# Substitutions in a minibinder against Peptidase E

The target was Peptidase E from Bacteroidota.

Target sequence: MKKSFLLGFILLLVFQANAHKFYTSITDINYNSNSNSLEIIMKFFIDDFELAIKEKYNQPISLSLDESDSLVEAYLDSGFKIFSKKKEYKSTYIGKEADKDYLWVYIEILNFKPKEENYIENKLLTEVFEDQTHQINFDFNSSMKTFTLSKGSPKAYLDIN

Starting binder sequence: DAAVERRASFARRVFRREPSPWLVEFFFERNLAELSPEQLDELIDRLGDEGGEALELVREARDRARAEERAA

Predicted structure:
């Protein structure tokens, strides 16, 4: 291999390594026994979420500047779901907060039935990022369970035991 | 101030159902900690008597922000 061709290959590898982005989100779920609800806070890289909305709805937005809740809520409903057996719980969108780097989203699920077989499905961002993962931290009465969801494994049971 | 108005509406939605201490901490860190004491005073006014637990939290945030300004 010629020296100049090898140098070009090495620069390409370095460029790709520097451009590689860690594609993960964090979802914290807390069971509130006083209201029998799930309190859910999701943390995304804001530019990743904006790209997903642009690709799905053909509407470029800046979540750090725009106050549009309707597109955020629609996107969440399309890809983030919690089920009791076959029936999806109704998610209530509470709001969002953004800074230059991150988007936090607040969601609530009412009338949670902890004794039933519950599971979570999170397909958000996996249509735009093949390597997207979601770390789910489920806190049920101070018993923390952690799951990692991905495009190939987008579901997990919310085990309370 | 539009940012203050949005936060008042958000606070009412968060605090309508006795939120857990965990959610209260996240709300504080994400919605109140970056506001100035003047913005927090305006938020207190907008929440008014109907603010309940949210009003107490916003007052604590305002007092903390003023203490930090005095220390700086």

All structures and outcomes described here came from computational prediction, and none was measured.

## 1. Phe10Leu/Ser20Val

Against the parent sequence, at this point the starting binder, Phe10Leu/Ser20Val gave far worse predicted binding. In the parent, Phe10 in helix 1 lay against target Ile94 and Tyr106, while the loop residue Ser20 hydrogen-bonded to target Asn30 and Glu39. The candidate could not be placed reliably on the target. Leucine lacks the aromatic ring and valine the hydroxyl, so either loss could have mattered.

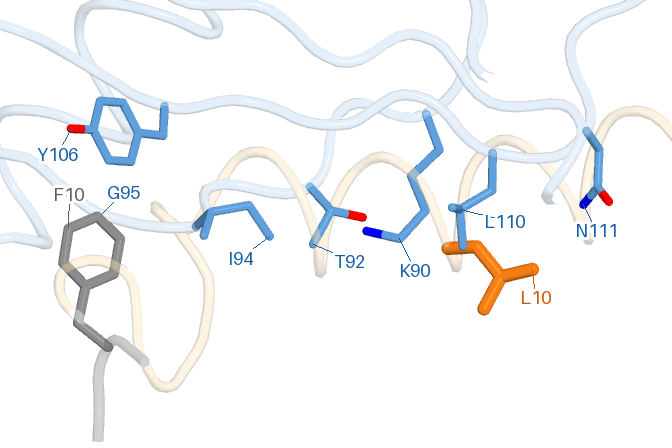
Phe10Leu, overlaid on the parent's pose near target Ile94, Gly95 and Tyr106, with the old side chain gray, the new one orange and target residues blue. These views use one predicted model apiece and draw its polar contacts as dashes; the description keeps to bonds found in a majority of the models.

## 2. Pro19Lys/Arg30Lys

When Pro19Lys/Arg30Lys was introduced into the parent sequence, predicted binding was greatly weakened, and the binder's position became uncertain. Pro19 had only grazed target Asn32 and Glu39, but its ring may have held the binder's loop in shape. Arg30, in helix 2, had rested on target Trp104. Lysine keeps the charge but lacks the flat guanidinium group that suits an aromatic neighbor.

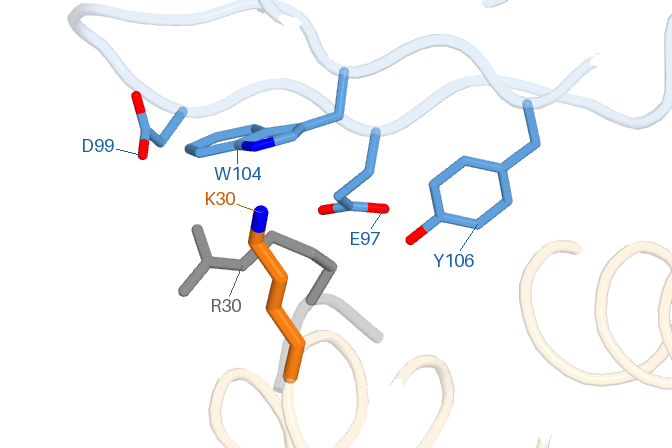
Arg30Lys, overlaid on the parent's pose near target Glu97, Asp99 and Trp104.

## 3. Arg17Gln/Pro19Ala

The Arg17Gln/Pro19Ala candidate was predicted to bind far more loosely than the parent sequence. In the binder's loop, Arg17 had formed a salt bridge with target Glu108 and leaned on target Leu110. Neutral glutamine cannot make that bridge, and alanine would leave the loop more flexible than proline did. No dependable complex emerged to show which mattered more.

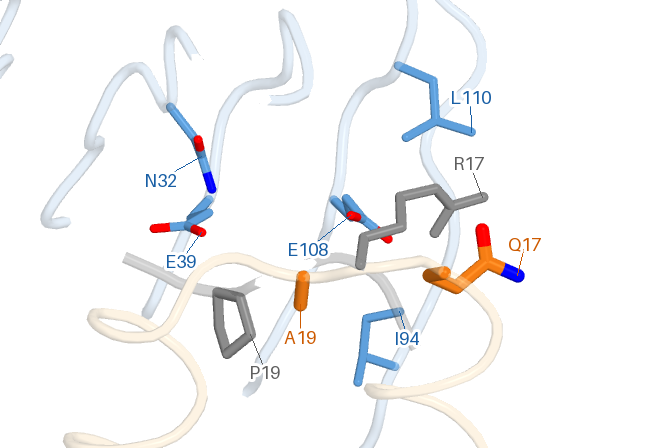
Arg17Gln/Pro19Ala, overlaid on the parent's pose near target Asn32, Glu39, Glu108 and Leu110.

## 4. Phe26Ile/Asp45Glu

With Phe26Ile/Asp45Glu, predicted binding improved over the parent sequence. Binder position 26, in helix 2, touched target Ile41 both before and after, whereas position 45, in helix 3, had no lasting contact in either form. Target Glu97 changed partners, losing its salt bridges to binder Arg6 and Arg7 and gaining one to binder Arg30.

The more compact isoleucine may have let helix 2 settle differently against the target's strands, although a contribution from Glu45 could not be excluded. Both substitutions were carried forward in the new parent sequence.

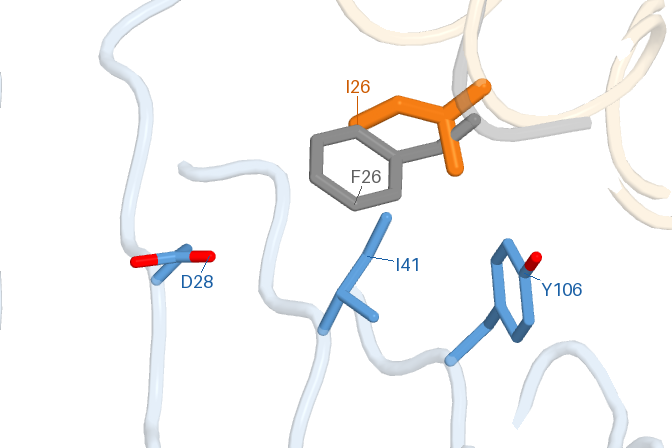
Phe26Ile beside target Asp28, Ile41 and Tyr106.

## 5. Phe10Leu/Leu23Trp

Relative to the updated parent sequence, Phe10Leu/Leu23Trp came out far worse in the prediction. Binder Leu10 kept phenylalanine's contacts with target Ile94, Gly95 and Tyr106. In helix 2, Trp23 retained leucine's contacts with target Glu39 and Tyr106 and also reached target Ile41 and Glu108.

Elsewhere, binder Arg7 regained its salt bridge to target Glu97, but binder Arg30 lost its hold on that residue and binder Arg17 left target Leu110. Binder Glu34 also came close to the like-charged target Asp99. The bulky indole may have shifted the binder, so that touching more residues locally came at a cost across the interface.

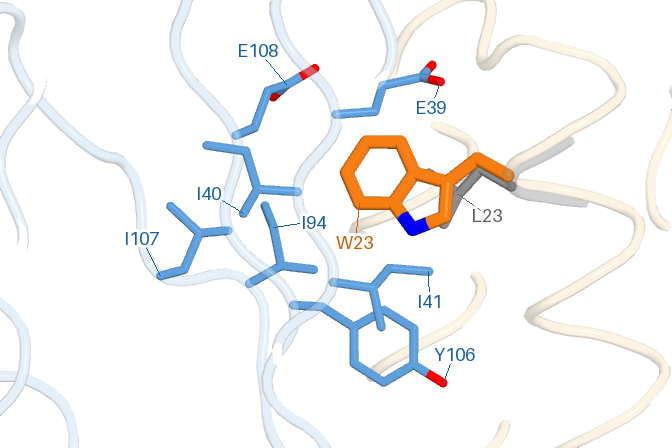
Leu23Trp among target Glu39, Ile41, Tyr106 and Glu108.

## 6. Arg16Lys/Ile26Val

Introducing Arg16Lys/Ile26Val into the parent sequence weakened predicted binding. Arg16, in helix 1, had brushed target Thr92, Ile94 and Glu108, while lysine held no consistent contact. Binder Val26 still met target Ile41, but binder Arg30 no longer lay against target Glu97. Both replacements were smaller, which may have left the fit less snug.

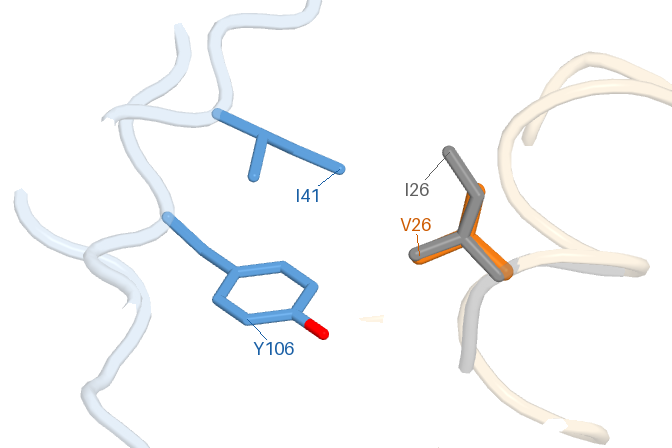
Ile26Val beside target Ile41 and Tyr106.

## 7. Phe10Arg/Arg30Lys

The model rated Phe10Arg/Arg30Lys as likely to bind far more loosely than the parent sequence and found no trustworthy placement for it. Arginine at binder position 10 put a charge where phenylalanine had covered the largely nonpolar patch of target Ile94, Gly95 and Tyr106. Lysine at position 30 could in principle still pair with target Glu97, but might have covered target Trp104 less well than arginine.

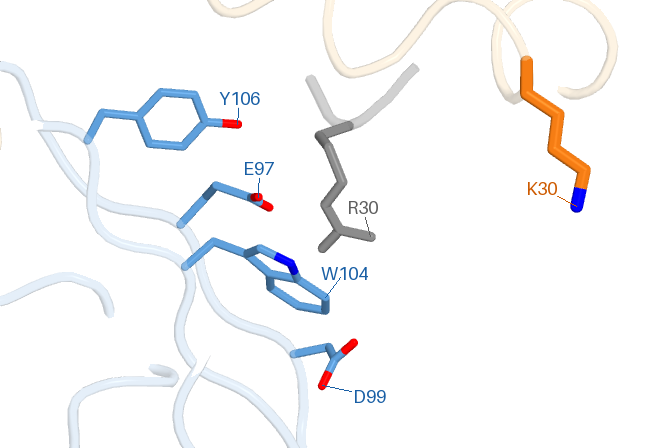
Arg30Lys, superimposed on the parent's pose beside target Glu97, Asp99, Trp104 and Tyr106.

## 8. Arg6His/Arg30Phe

Predicted binding deteriorated with Arg6His/Arg30Phe compared with the parent sequence. In helix 1, His6 gained a hydrogen bond to the backbone of target Lys96, where arginine had by then no stable contact. Binder Phe30 stayed against target Trp104 but lost arginine's packing and salt bridge with target Glu97, which paired with binder Arg7 instead. An aromatic ring seemed to reproduce only part of what Arg30 did.

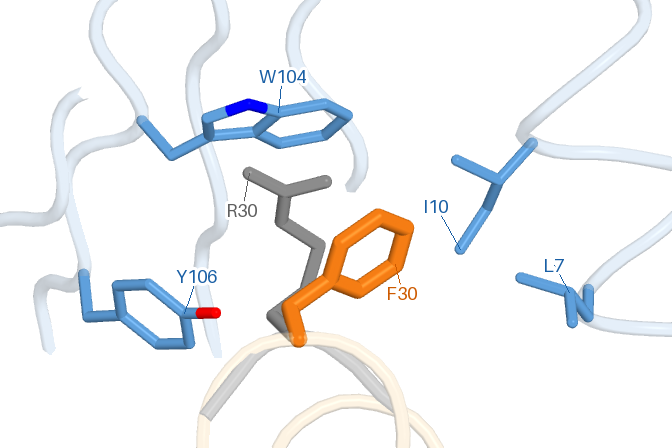
Arg30Phe, with the parent binder overlaid on the new pose, near target Leu7, Ile10, Trp104 and Tyr106.

## 9. Arg7Leu/Ser9Pro

Set against the parent sequence, Arg7Leu/Ser9Pro gave better predicted binding. Neither of these helix 1 positions had a persistent target contact before or after, so the contacts did not explain the result. Proline restricts the backbone and usually disturbs a helix, and the effect may have come indirectly from the binder's shape. Both substitutions were carried forward in the new parent sequence.

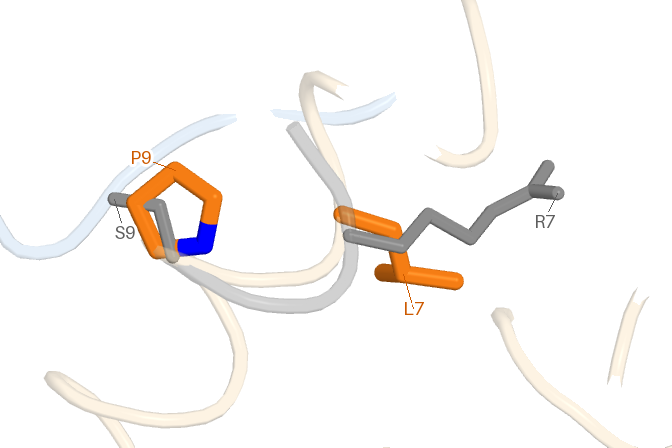
Arg7Leu/Ser9Pro, with no target residue close enough to be drawn.

## 10. Phe10Ile/Trp22Arg

When Phe10Ile/Trp22Arg entered the parent sequence, predicted binding fell sharply, and no well-defined complex remained. Trp22, in helix 2, had spread across target Asp28, Asn30, Glu39 and Ile41. Arginine might seem suited to those acidic residues, but it lacks the broad, rigid surface of an indole. Isoleucine at binder position 10 also removed the ring from the patch around target Ile94, so the cause could not be assigned.

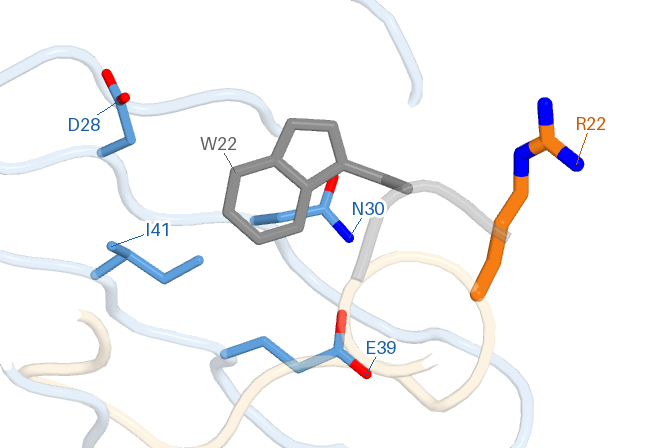
Trp22Arg, overlaid on the parent's pose near target Asp28, Asn30, Glu39 and Ile41.

## 11. Arg6Tyr/Arg16Lys

The Arg6Tyr/Arg16Lys candidate was expected to bind far more loosely than the parent sequence, and its docking was uncertain. Binder Arg6 had made no regular contact, and binder Arg16 had only skimmed target Thr92, Ile94 and Glu108. These sparse contacts did not account for so large a change, although the pair did remove a positive charge from a binder facing an acidic surface.

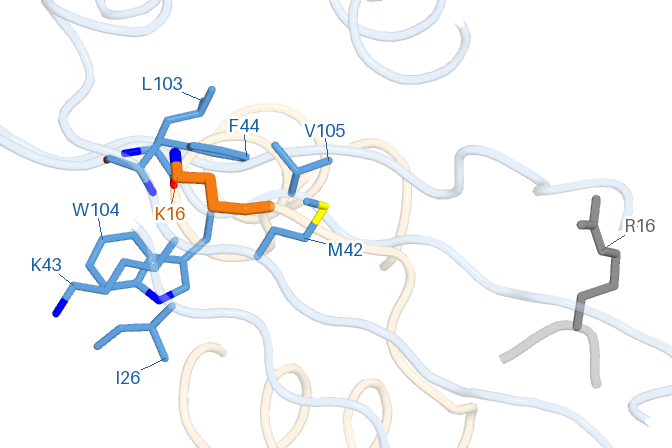
Arg16Lys, with the candidate overlaid on the parent's pose, near target Met42, Lys43, Phe44 and Trp104.

## 12. Val14Thr/Glu18Thr

With Val14Thr/Glu18Thr, computed binding dropped far below that of the parent sequence, leaving no credible binding mode. Val14, in helix 1, had made slight contact with target Ile94, and the loop residue Glu18 had hydrogen-bonded through its backbone to target Asn32. Threonine retains those backbone groups, but its branching may have altered the loop. At position 14, it added a hydroxyl beside a nonpolar neighbor.

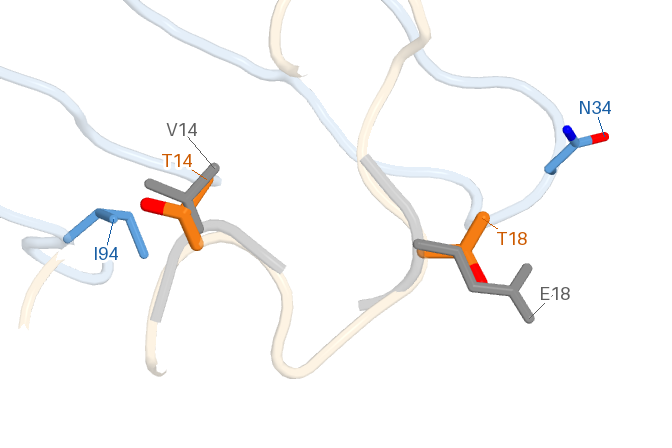
Val14Thr/Glu18Thr, overlaid on the parent's pose near target Asn34 and Ile94.

## 13. Pro19Asp/Asn31Ile

In comparison with the parent sequence, Pro19Asp/Asn31Ile was far worse in the prediction and could not be positioned with confidence. Aspartate at binder position 19 gave up proline's rigidity and could have been repelled by nearby target Glu39. Asn31, in helix 2, had been in marginal contact with target Glu97 and Tyr106, and isoleucine removed its polar amide.

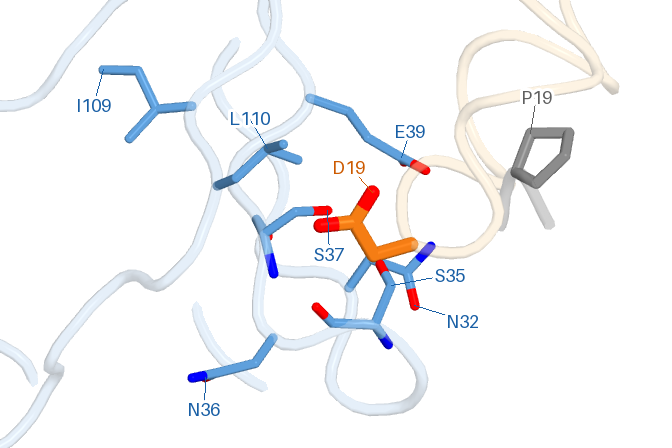
Pro19Asp, overlaid on the parent's pose near target Asn32, Ser35 and Glu39.

## 14. Arg13Leu/Pro19Gln

Placing Arg13Leu/Pro19Gln in the parent sequence greatly weakened predicted binding, and the complex was left unresolved. Arg13, in helix 1, had both lain against target Ile94 and hydrogen-bonded to its backbone. A leucine side chain can supply nonpolar contact but no hydrogen bond. Since neutral glutamine also replaced binder Pro19, lost loop rigidity was again a possible cause.

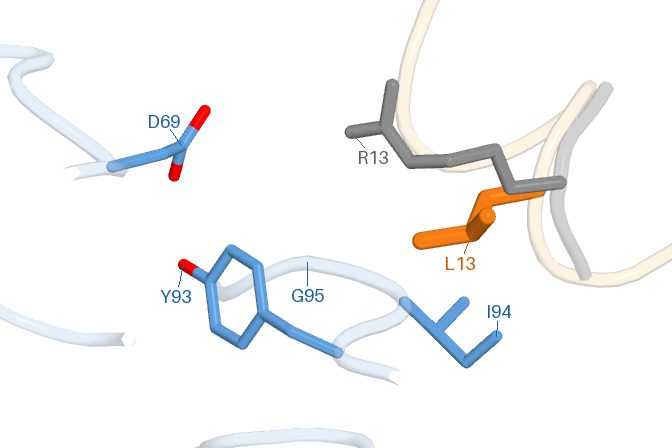
Arg13Leu, overlaid on the parent's pose near target Tyr93, Ile94 and Gly95.

## 15. Arg6Gln/Phe27Leu

Arg6Gln/Phe27Leu was predicted to make a far looser binder than the parent sequence, with no reliable orientation on the target. Neither binder Arg6 nor Phe27, in helix 2, had been in sustained contact, so the interface offered no direct explanation. Phe27 may have supported the binder's own fold, or the charge of Arg6 may have helped at a distance.

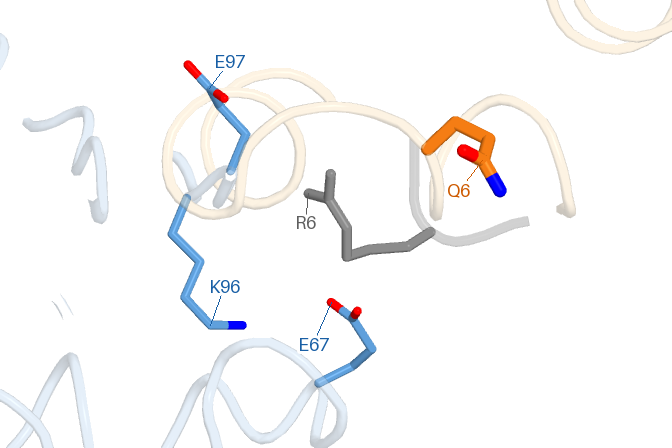
Arg6Gln, overlaid on the parent's pose near target Glu67, Lys96 and Glu97.

## 16. Phe10Val/Ile26Leu

Under Phe10Val/Ile26Leu, modelled binding deteriorated steeply from the parent sequence, and the binder's placement was doubtful. Valine was probably too short to span target Ile94, Gly95 and Tyr106 as binder Phe10 had. Leucine at binder position 26 kept isoleucine's size but moved the branch point, which could have changed the fit against target Ile41.

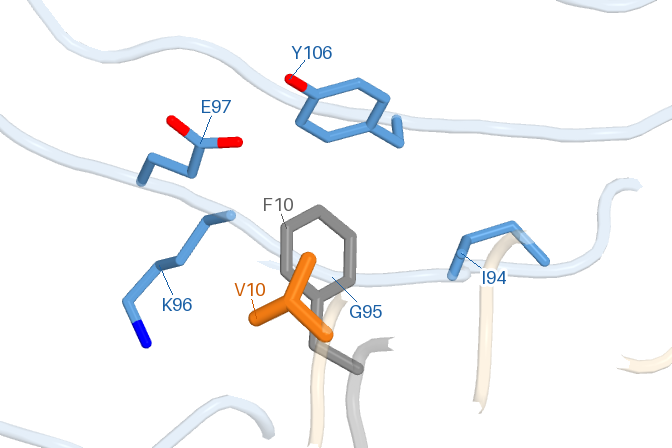
Phe10Val beside target Ile94, Gly95 and Tyr106.

## 17. Trp22Arg/Ile26Phe

Weighed against the parent sequence, Trp22Arg/Ile26Phe gave far worse predicted binding. Binder Arg22 only grazed target Asp28 and Asn30 and lost tryptophan's contacts with target Glu39 and Ile41. The restored binder Phe26 kept target Ile41 and also reached target Trp104 and Tyr106. That wider reach apparently did not make up for the missing indole, though the return to phenylalanine may itself have carried a cost.

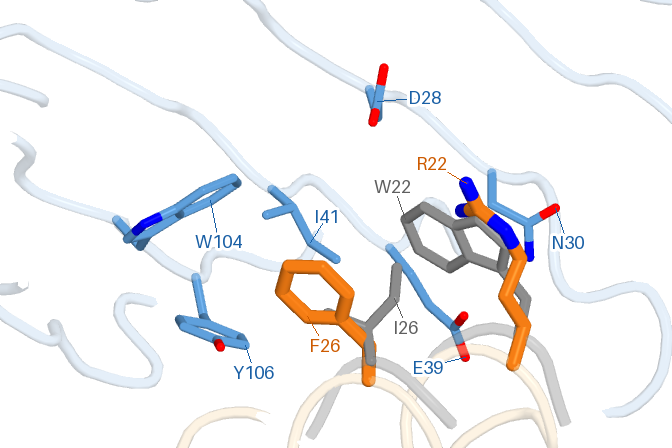
Trp22Arg/Ile26Phe among target Asp28, Asn30, Glu39, Ile41, Trp104 and Tyr106.

## 18. Phe10Val/Pro19Tyr

When the parent sequence received Phe10Val/Pro19Tyr, predicted binding was much weaker, and the model settled on no convincing arrangement. Valine again shrank the binder side chain facing target Ile94 and Tyr106. Tyrosine added bulk near target Asn32 and Glu39 and, like every other replacement for binder Pro19, removed a restraint on the loop's backbone.

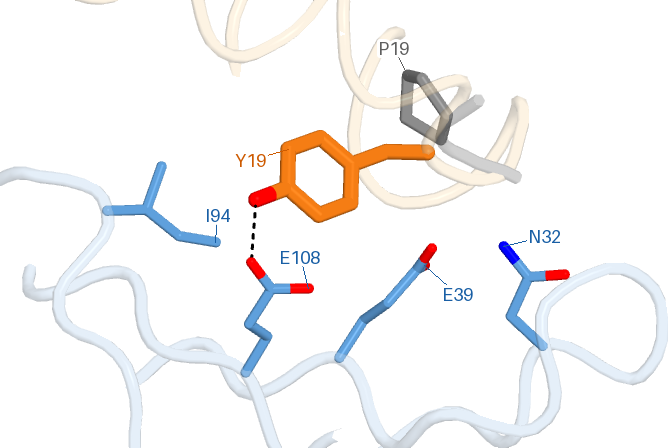
Pro19Tyr near target Asn32, Glu39, Ile94 and Glu108.

## 19. Arg17Leu/Arg30Gly

The Arg17Leu/Arg30Gly candidate was computed to bind far more loosely than the parent sequence, with its location on the target unclear. Binder Leu17 might still have met target Leu110 but could not form arginine's salt bridge with target Glu108. Glycine removed the side chain of binder Arg30, which in this parent covered target Trp104 and paired with target Glu97 and Asp99. It may also have destabilized helix 2.

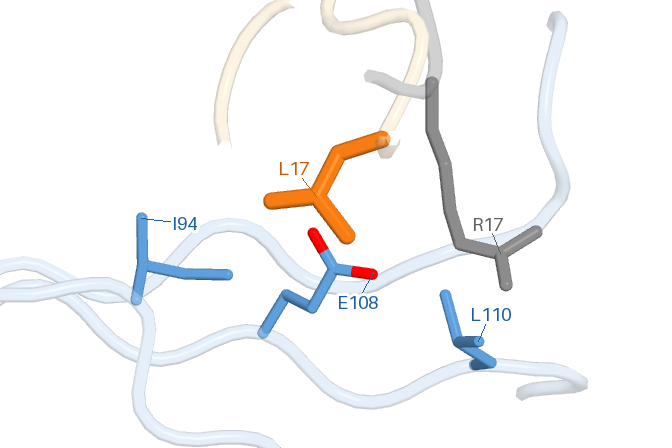
Arg17Leu, overlaid on the parent's pose near target Ile94, Glu108 and Leu110.

## The final design and what the target favors

The best design carried Arg7Leu/Ser9Pro/Phe26Ile/Asp45Glu, from candidates 4 and 9. It was predicted to bind far better than the starting binder, and its interface was modelled with confidence.

Final binder sequence: DAAVERLAPFARRVFRREPSPWLVEIFFERNLAELSPEQLDELIERLGDEGGEALELVREARDRARAEERAA

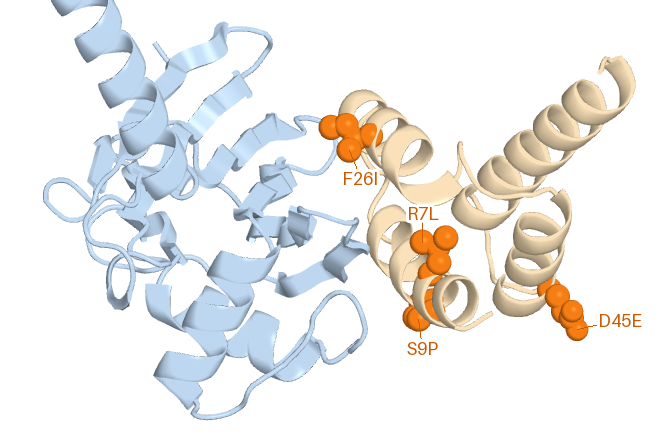
The whole final complex, with the target pale blue, the binder pale orange and the side chains that differ from the start shown as orange spheres.

Because substitutions always came in pairs, the preference at any single position remained an inference. The predictions favored broad aromatic side chains on the target's strands: binder Phe10 over target Ile94, Gly95 and Tyr106, and binder Trp22 over target Asp28, Asn30, Glu39 and Ile41. Near target Ile41, they favored medium-sized aliphatic residues, namely binder Leu23 and Ile26.

They also favored arginines that combined packing with a polar bond. Binder Arg13 engaged target Ile94 and its backbone, Arg17 engaged target Glu108 and Leu110, and Arg30 engaged target Glu97, Asp99 and Trp104. In the binder's loop, the preferred arrangement kept the backbone bond from Glu18 to target Asn32, a rigid Pro19, and a small, polar Ser20 bonded to target Asn30 and Glu39.

The predictions argued against shrinking or charging binder positions 10 and 22, enlarging position 23, replacing Pro19 or giving up the interface arginines, even for lysine at position 30. They also argued against assuming that a residue with little target contact can be changed freely, since such substitutions accompanied both a predicted gain and large predicted losses.